The target is DNA-directed RNA polymerase subunit Rpo11 from the Asgard group, possibly a single domain of it: MKVIENTKYQLVAEIRGEGHSFCNLLRKTLLEEESVEFAGYNIDHPLLASPVFTLRTKRRQANVVLREGLDRMLARTDEFRKRFEQAVSDHGIDQSA

The starting design is a 63-residue minibinder: SKKAVVRILLDFADEYERKGDGFLSALFRETAEIVAKAPESANPVALLDAHFDKVRRDVKENR

In silico complex, binder last:
């Protein structure tokens, strides 16, 4: 992540190597917080440009809100993986292939 | 099979939507679309595992 702006209530960063999927999930996670006024991203050219993500908060520092959001994403991806792996096992789908 | 994996993922997406967890619902739905678009010759479970390992690594690196 390359930080472009980091004020108390606004963070603007370039997220290299990611696309719409990661940025959309991050946006949804951050918008769960009441302190988040805006969360969004833009990709000028999806094949050539990295996303530029903008987070604006109130009352809480933007970089703290972002770090907490990333921690929640990590925990939720762990739950996703556990549920999926159990379901694949329960349905007898071969994972070794 | 591909069809079985897609059905499992969509069932989970619906479950989490009913629970009010929009993040996991969206994650399961996006994953189902990736599997549905993959070639029939691809192993959908292996593709998903590789993708999620990458996503988890990227999240950790940006923390």
């Amino acid at each position: 992540m390359k930080v472009i702006e980091n004020t108390k209530y606004q963070l603007v960063a370039e997220i290299r190597g990611e696309g719409h999927s990661f940025c959309n999930l991050l946006r949804k996670t951050l918008l769960e917080e009441e302190s988040v006024e805006f969360a969004g991203y833009n990709i000028d050219h999806p094949l050539l440009a990295s996303p530029v993500f903008t987070l604006r908060t109130k009352r809480r520092q933007a970089n703290v809100v972002l770090r907490e959001g990333l921690d929640r994403m990590l925990a939720r991806t762990d739950e996703f993986r556990k549920r999926f792996e159990q379901a694949v096992s329960d349905h007898g789908i071969d994972q070794s292939a | 099979s591909k069809k079985a994996v897609v059905r499992i993922l969509l069932d989970f997406a619906d479950e989490y939507e009913r629970k009010g967890d929009g993040f996991l619902s969206a994650l399961f739905r996006e994953t189902a679309e990736i599997v549905a678009k993959a070639p029939e010759s691809a192993n959908p479970v292996a593709l998903l595992d590789a993708h999620f390992d990458k996503v988890r690594r990227d999240v950790k690196e940006n923390r």

The binder's three helices lie against a mostly helical site. One target helix supplies the hydrophobic L70, M73, L74, F80, F84 and V88, bordered by the charged R76, D78, R81 and R83. Target E18, F22 and L25 extend the surface. The structures and binding effects described here may be plausible, but all are computed and none is measured.

Each candidate is made from the best design so far, called the parent, and compared with it.

## Candidate 1: L9S

Binder L9, in helix 1, rests against target F80 and F84. With serine there, the candidate ranks about the same, and the parent stays. S9 only grazes target F84, so the leucine's contacts seem dispensable.

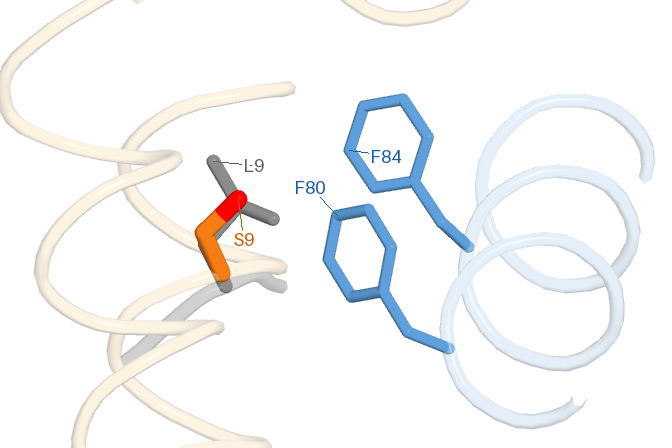
L9S beside target F80 and F84, with the old side chain gray, the new one orange and target residues blue. Dashes in these pictures mark polar contacts in a single prediction; the text follows the consensus of the predictions, so the two can differ.

## Candidate 2: F28S

In helix 2, binder F28 meets target F80. The replacement comes out ahead in the prediction and is carried forward. Serine still touches target F80, and binder F12 and Y16 now reach it too, although a few other contacts go. Removing the ring may let helix 1 settle closer.

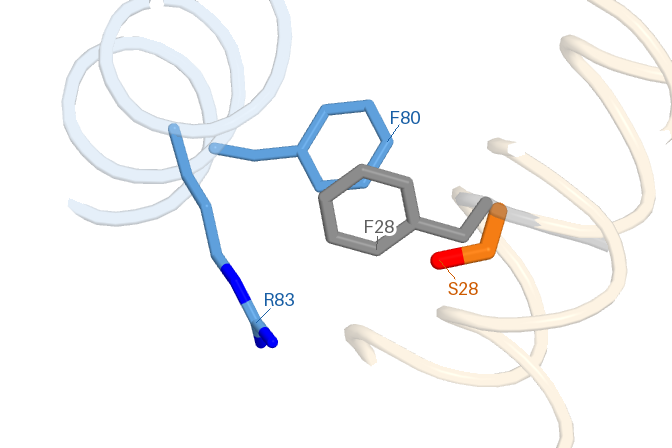
F28S with target F80 and R83.

## Candidate 3: D49M

Binder D49, in helix 3, forms a salt bridge with target R81 but sits near the negative target E85. Predicted affinity rises, making this the new parent. Methionine lies against target R81, F84 and E85. Added packing and relief from charge repulsion probably outweigh the lost bridge.

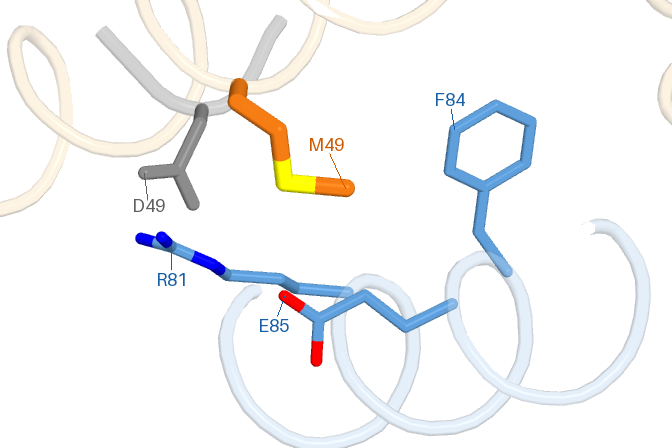
D49M with target R81, F84 and E85.

## Candidate 4: K54Y

From helix 3, binder K54 hydrogen-bonds to the backbone of target G17 and pairs with target E18. The tyrosine version is predicted to bind far more weakly and is dropped. It keeps the hydrogen bond but loses the salt bridge, suggesting that positive charge matters here.

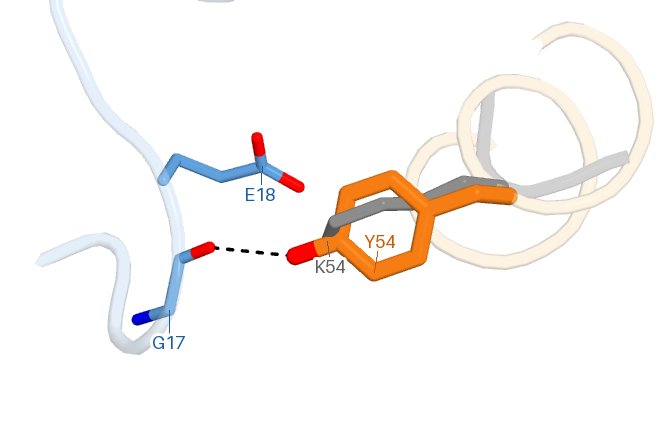
K54Y with target G17 and E18.

## Candidate 5: V45T

Binder V45, in helix 3, nestles among target F84, V88 and Q95. This candidate ranks far worse, so valine stays. Threonine hardly reaches target F84, binder M49 loses that ring, and binder R56 loses its bridge to target D78. Since the two side chains are similar in shape, the likely problem is a hydroxyl in a hydrophobic spot.

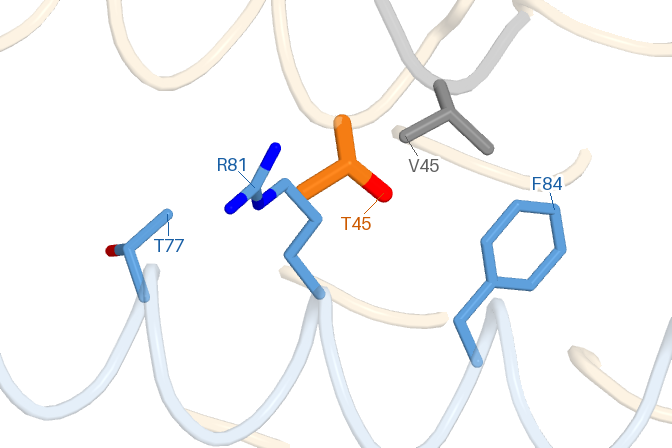
V45T with target T77, R81 and F84, the old binder laid onto the new pose.

## Candidate 6: S1V+F23Q+L48W+E61F

Binder F23 in helix 2 contacts target L25, M73 and R76, and L48 in helix 3 contacts target F84. Near the binder's ends, S1 and E61 brush target I93 and M1, respectively. The calculation strongly disfavors the set, which is discarded. The binder cannot be placed reliably, so no single replacement can be blamed.

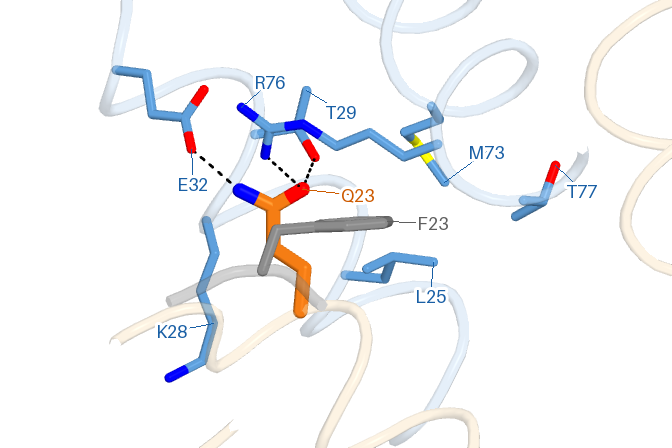
F23Q amid target residues including L25, M73 and R76.

## Candidate 7: I8Y+F12S+N43I+R56Y

In binder helix 1, I8 touches target A87 and H91, while F12 covers target F80, R83, F84 and A87. Binder N43, in a loop, skims target Q95 and A97, and R56 in helix 3 meets target L74 and pairs with target D78. The candidate falls far behind in the prediction, and the parent stands. With no dependable model of the complex, the cause remains open.

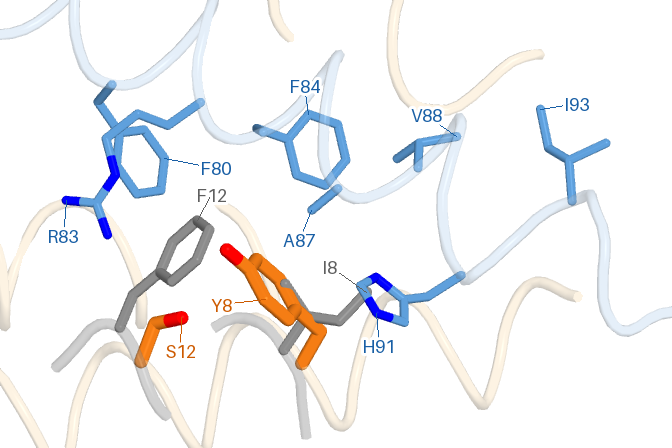
I8Y+F12S near target F80, R83, F84, A87 and H91.

## Candidate 8: F52P

Binder F52 leans on target T77, F80 and R81 from the middle of helix 3. Proline ranks worse and is not kept. The binder shifts, P52 meets target L74 and T77, and binder V45 and M49 lose contacts. Proline lacks the backbone NH that a helix uses for hydrogen bonding, so it probably distorts this one.

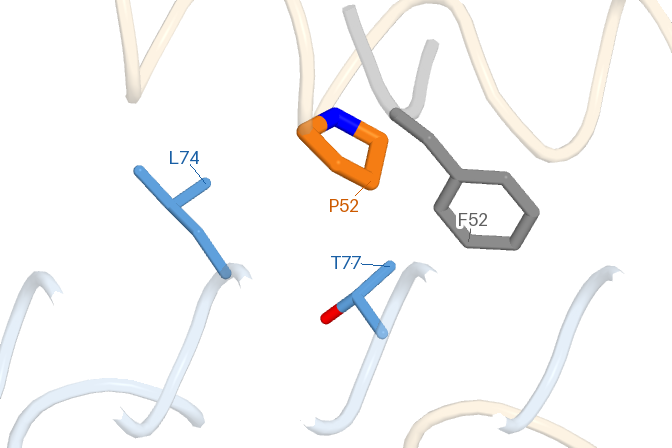
F52P with target L74 and T77, the old binder laid onto the new pose.

## Candidate 9: F23L

The ring of binder F23 sits against target L25, M73 and R76. The leucine version is predicted to bind more tightly and becomes the parent. L23 keeps target L25 and R76, and binder Y16 gains packing against target R83. A smaller hydrophobic group seems sufficient, though the contacts do not clearly explain the gain.

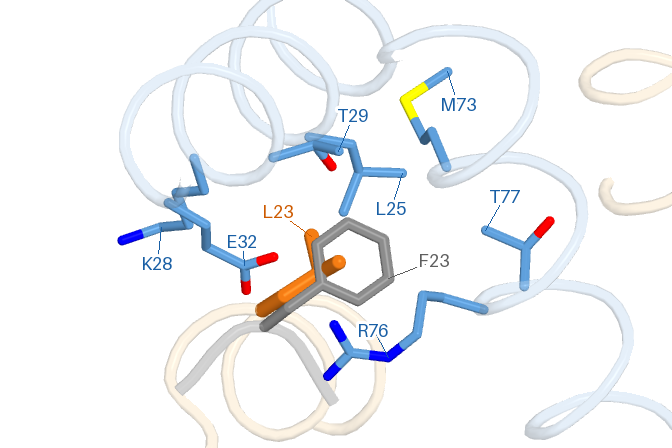
F23L amid target residues including L25, M73 and R76.

## Candidate 10: F12Y+Y16R+R56H+R63K

Binder F12 and Y16 both touch target F80 and R83. Binder R56 and the terminal R63 form salt bridges with target D78 and D71, respectively. Predicted affinity falls steeply, and none of the replacements is kept. No trustworthy pose emerges. An arginine beside target R83 could be repelled, but this set cannot isolate that effect.

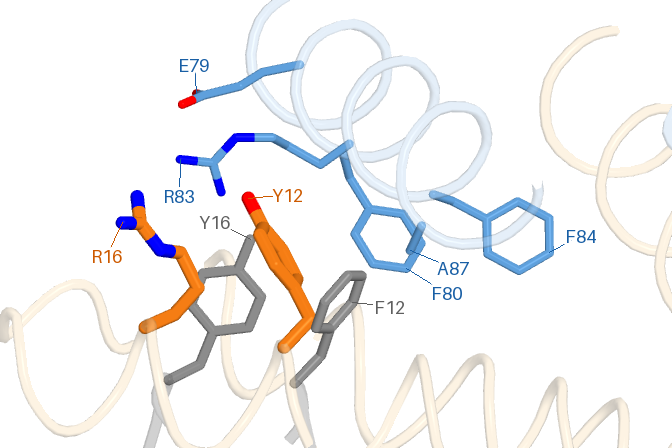
F12Y+Y16R with target E79, F80, R83, F84 and A87.

## Candidate 11: F52R

In this parent, binder F52 contacts target F80 and R81. Arginine ranks far worse, leaving the parent unchanged. It gains a salt bridge to target D78 and a hydrogen bond to the backbone of target T77, but leaves target F80 and brings positive charge near target R81. In this setting, those costs appear to dominate.

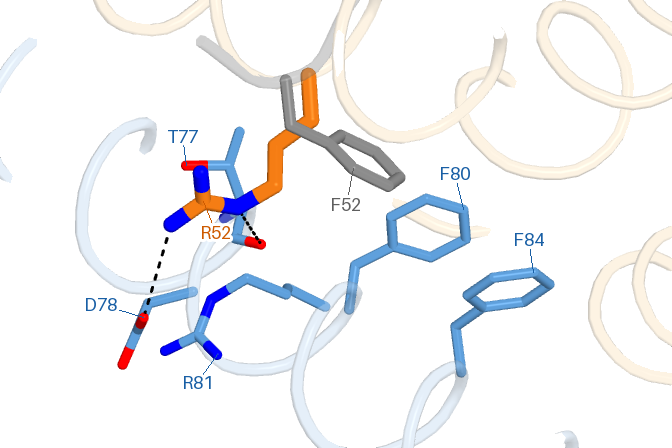
F52R with target T77, D78, F80, R81 and F84.

## Candidate 12: F12S

Binder F12 spans target F80, R83, F84 and A87. Serine comes out behind in the prediction and is set aside. It makes only a glancing contact with target F80, and binder Y16 stops packing against target R83. This particular parent seems unable to make up for the lost packing.

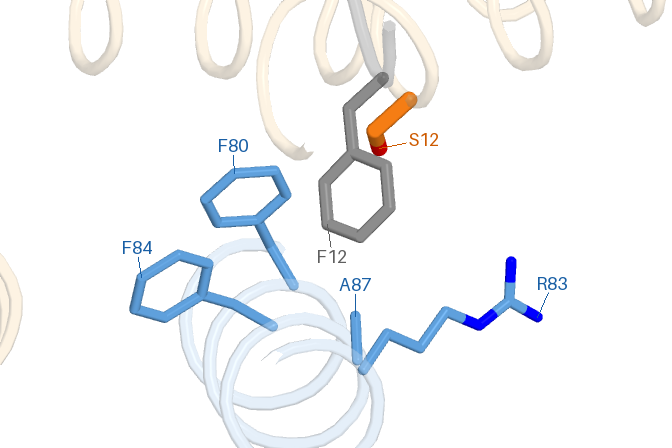
F12S with target F80, R83, F84 and A87.

## Candidate 13: V59M

Late in helix 3, binder V59 fits among target F22, L70 and L74. The calculation heavily disfavors methionine, so valine remains. M59 touches target M73 and L74 but no longer the other two. The longer chain may not fit the hollow that compact valine fills.

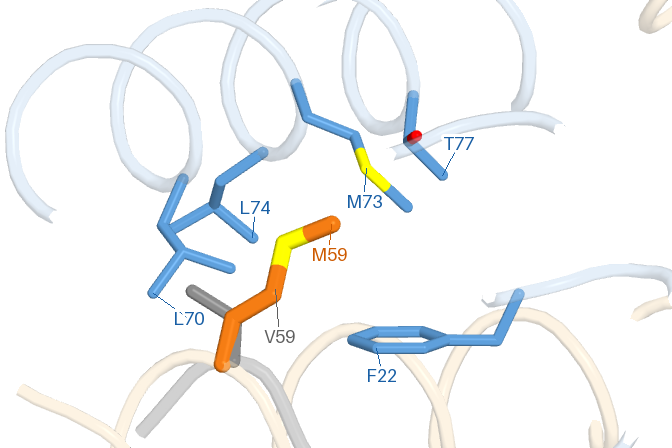
V59M with target F22, L70, M73, L74 and T77.

## Candidate 14: L48V

Binder L48 lies against target F84. Predicted affinity is essentially unchanged, and the parent is retained. Valine reaches the same ring while other contacts come and go, so either aliphatic side chain appears to serve.

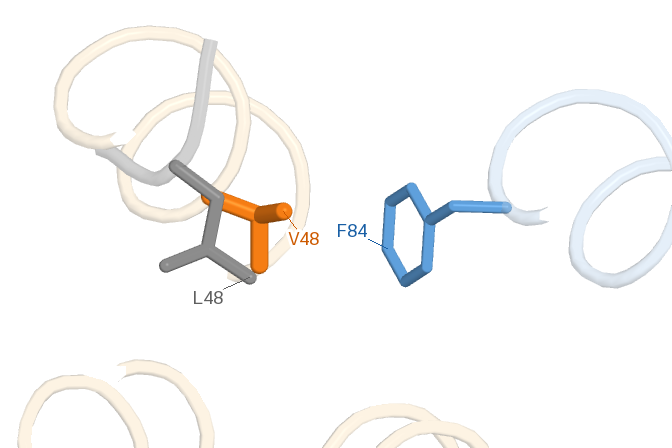
L48V with target F84.

## Candidate 15: L23F+L48V+F52R+D58A

Binder L23 touches target L25 and R76, L48 touches target F84, and F52 touches target F80 and R81. Binder D58, in helix 3, lies against target F22 and the like-charged target E18. Together the replacements are favored by the calculation, and all four pass into the new parent.

F23 adds target M73 and T77, and V48 adds target F80. R52 bonds to target T77 and D78 as in candidate 11, but now also packs against target T77 and F80. A58 keeps its neighbors without the charge repulsion. That relief may help, as may the fuller packing of R52, but D58A is never tried alone and no single replacement can take the credit.

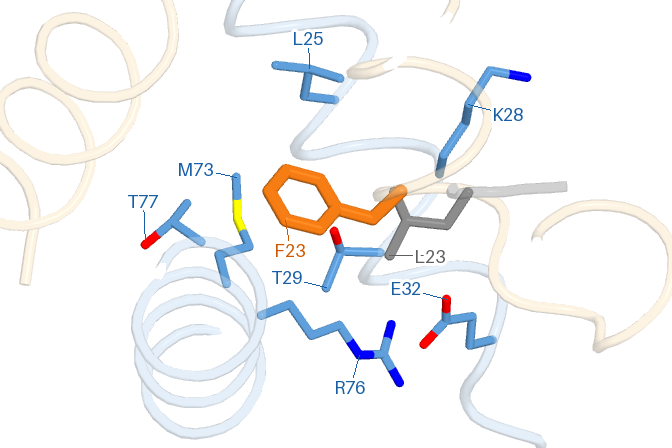
L23F amid target residues including L25, M73, R76 and T77.

## Candidate 16: F12L

Binder F12 still covers target F80, R83, F84 and A87. Leucine ranks level with the parent and is not adopted. It holds on to target R83 and F84, suggesting that this parent can do without the ring.

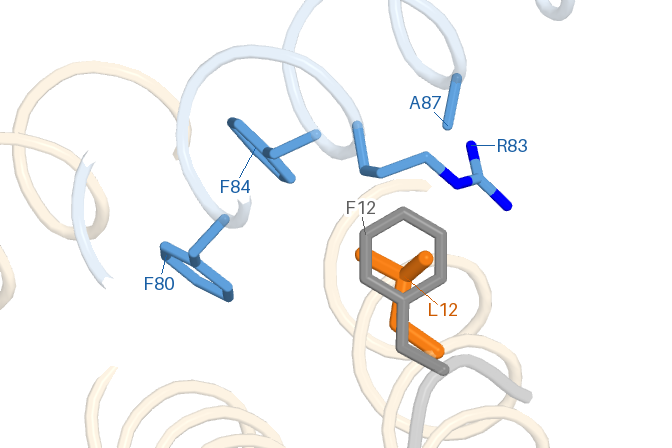
F12L with target F80, R83, F84 and A87.

## Candidate 17: L24D

In helix 2, binder L24 rests on target R76. The prediction hardly moves, so the parent stays. Aspartate only skims that arginine and forms no salt bridge, and the position probably contributes little.

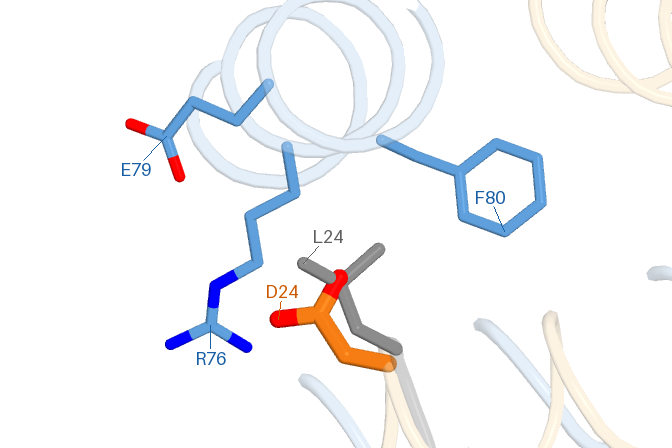
L24D with target R76, E79 and F80.

## Candidate 18: F12G+E15P+L24G+R56E

Binder F12 covers the patch around target F84, its helix 1 neighbor E15 pairs with target R83, and L24 touches target R76. Binder R56 bonds to target L74, T77 and D78. The candidate ranks about the same and is not carried forward.

Neither glycine holds a lasting contact, P15 grazes target R83, and E56 touches target T77. New interactions, including binder Y16 with target F80 and a salt bridge from binder K19 to target E79, may compensate. Still, the contacts do not explain why such drastic changes are tolerated.

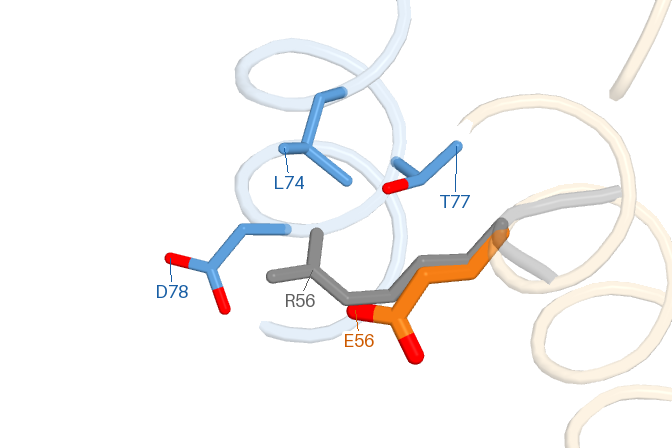
R56E with target L74, T77 and D78.

## Candidate 19: I8V

Binder I8 contacts target F84, A87 and H91. The calculation has no clear preference, and isoleucine is kept. Valine retains target F84 and H91, which apparently suffices.

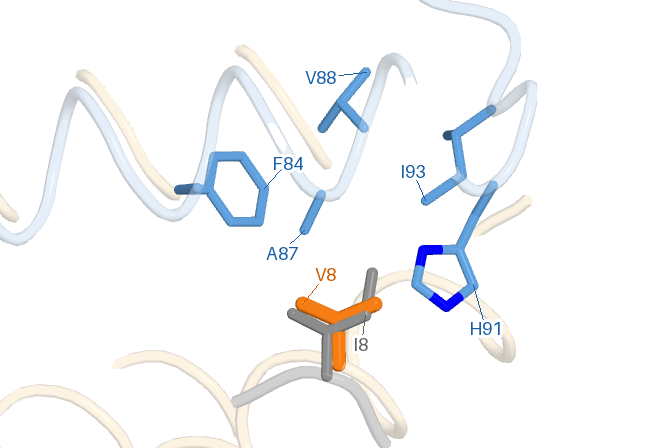
I8V with target F84, A87, V88, H91 and I93.

## The overall best

Candidate 15 is the best design, with this sequence: SKKAVVRILLDFADEYERKGDGFLSALSRETAEIVAKAPESANPVALVMAHRDKVRRAVKENR

It differs from the start by F28S+L48V+D49M+F52R+D58A, position 23 having returned to phenylalanine. It ranks far better than the start, and its interface is predicted with confidence.

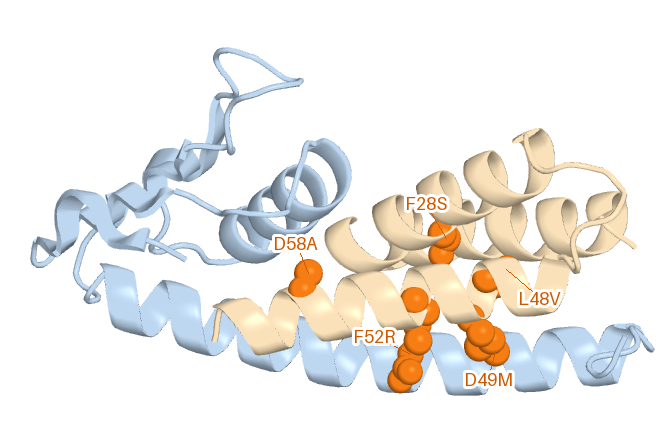
The final complex, with the target pale blue, the binder pale orange and side chains that differ from the start as orange spheres.

## What this target wants

The predictions favor a binder anchored by helix 3. It carries compact hydrophobic side chains at 45, near target V88, and at 59, near target L70 and L74. Methionine is preferred to aspartate at binder position 49, and lysine to tyrosine at 54, beside target E18. Arginine at binder position 52 is favored only in a combination that includes alanine at 58, where it also packs against target F80.

Elsewhere on the binder, the calculation prefers a small residue at 28 and accepts leucine or phenylalanine at 23. Hydrophobic bulk at 12 helps in one parent but seems dispensable in another, while 8, 9, 24 and 48 tolerate the single replacements tried.

The predictions argue against a polar group at binder position 45, a long chain at 59, proline at 52 and loss of the positive charge at 54. They also caution against installing arginine at 52 on its own, since its value depends on the residues that come with it.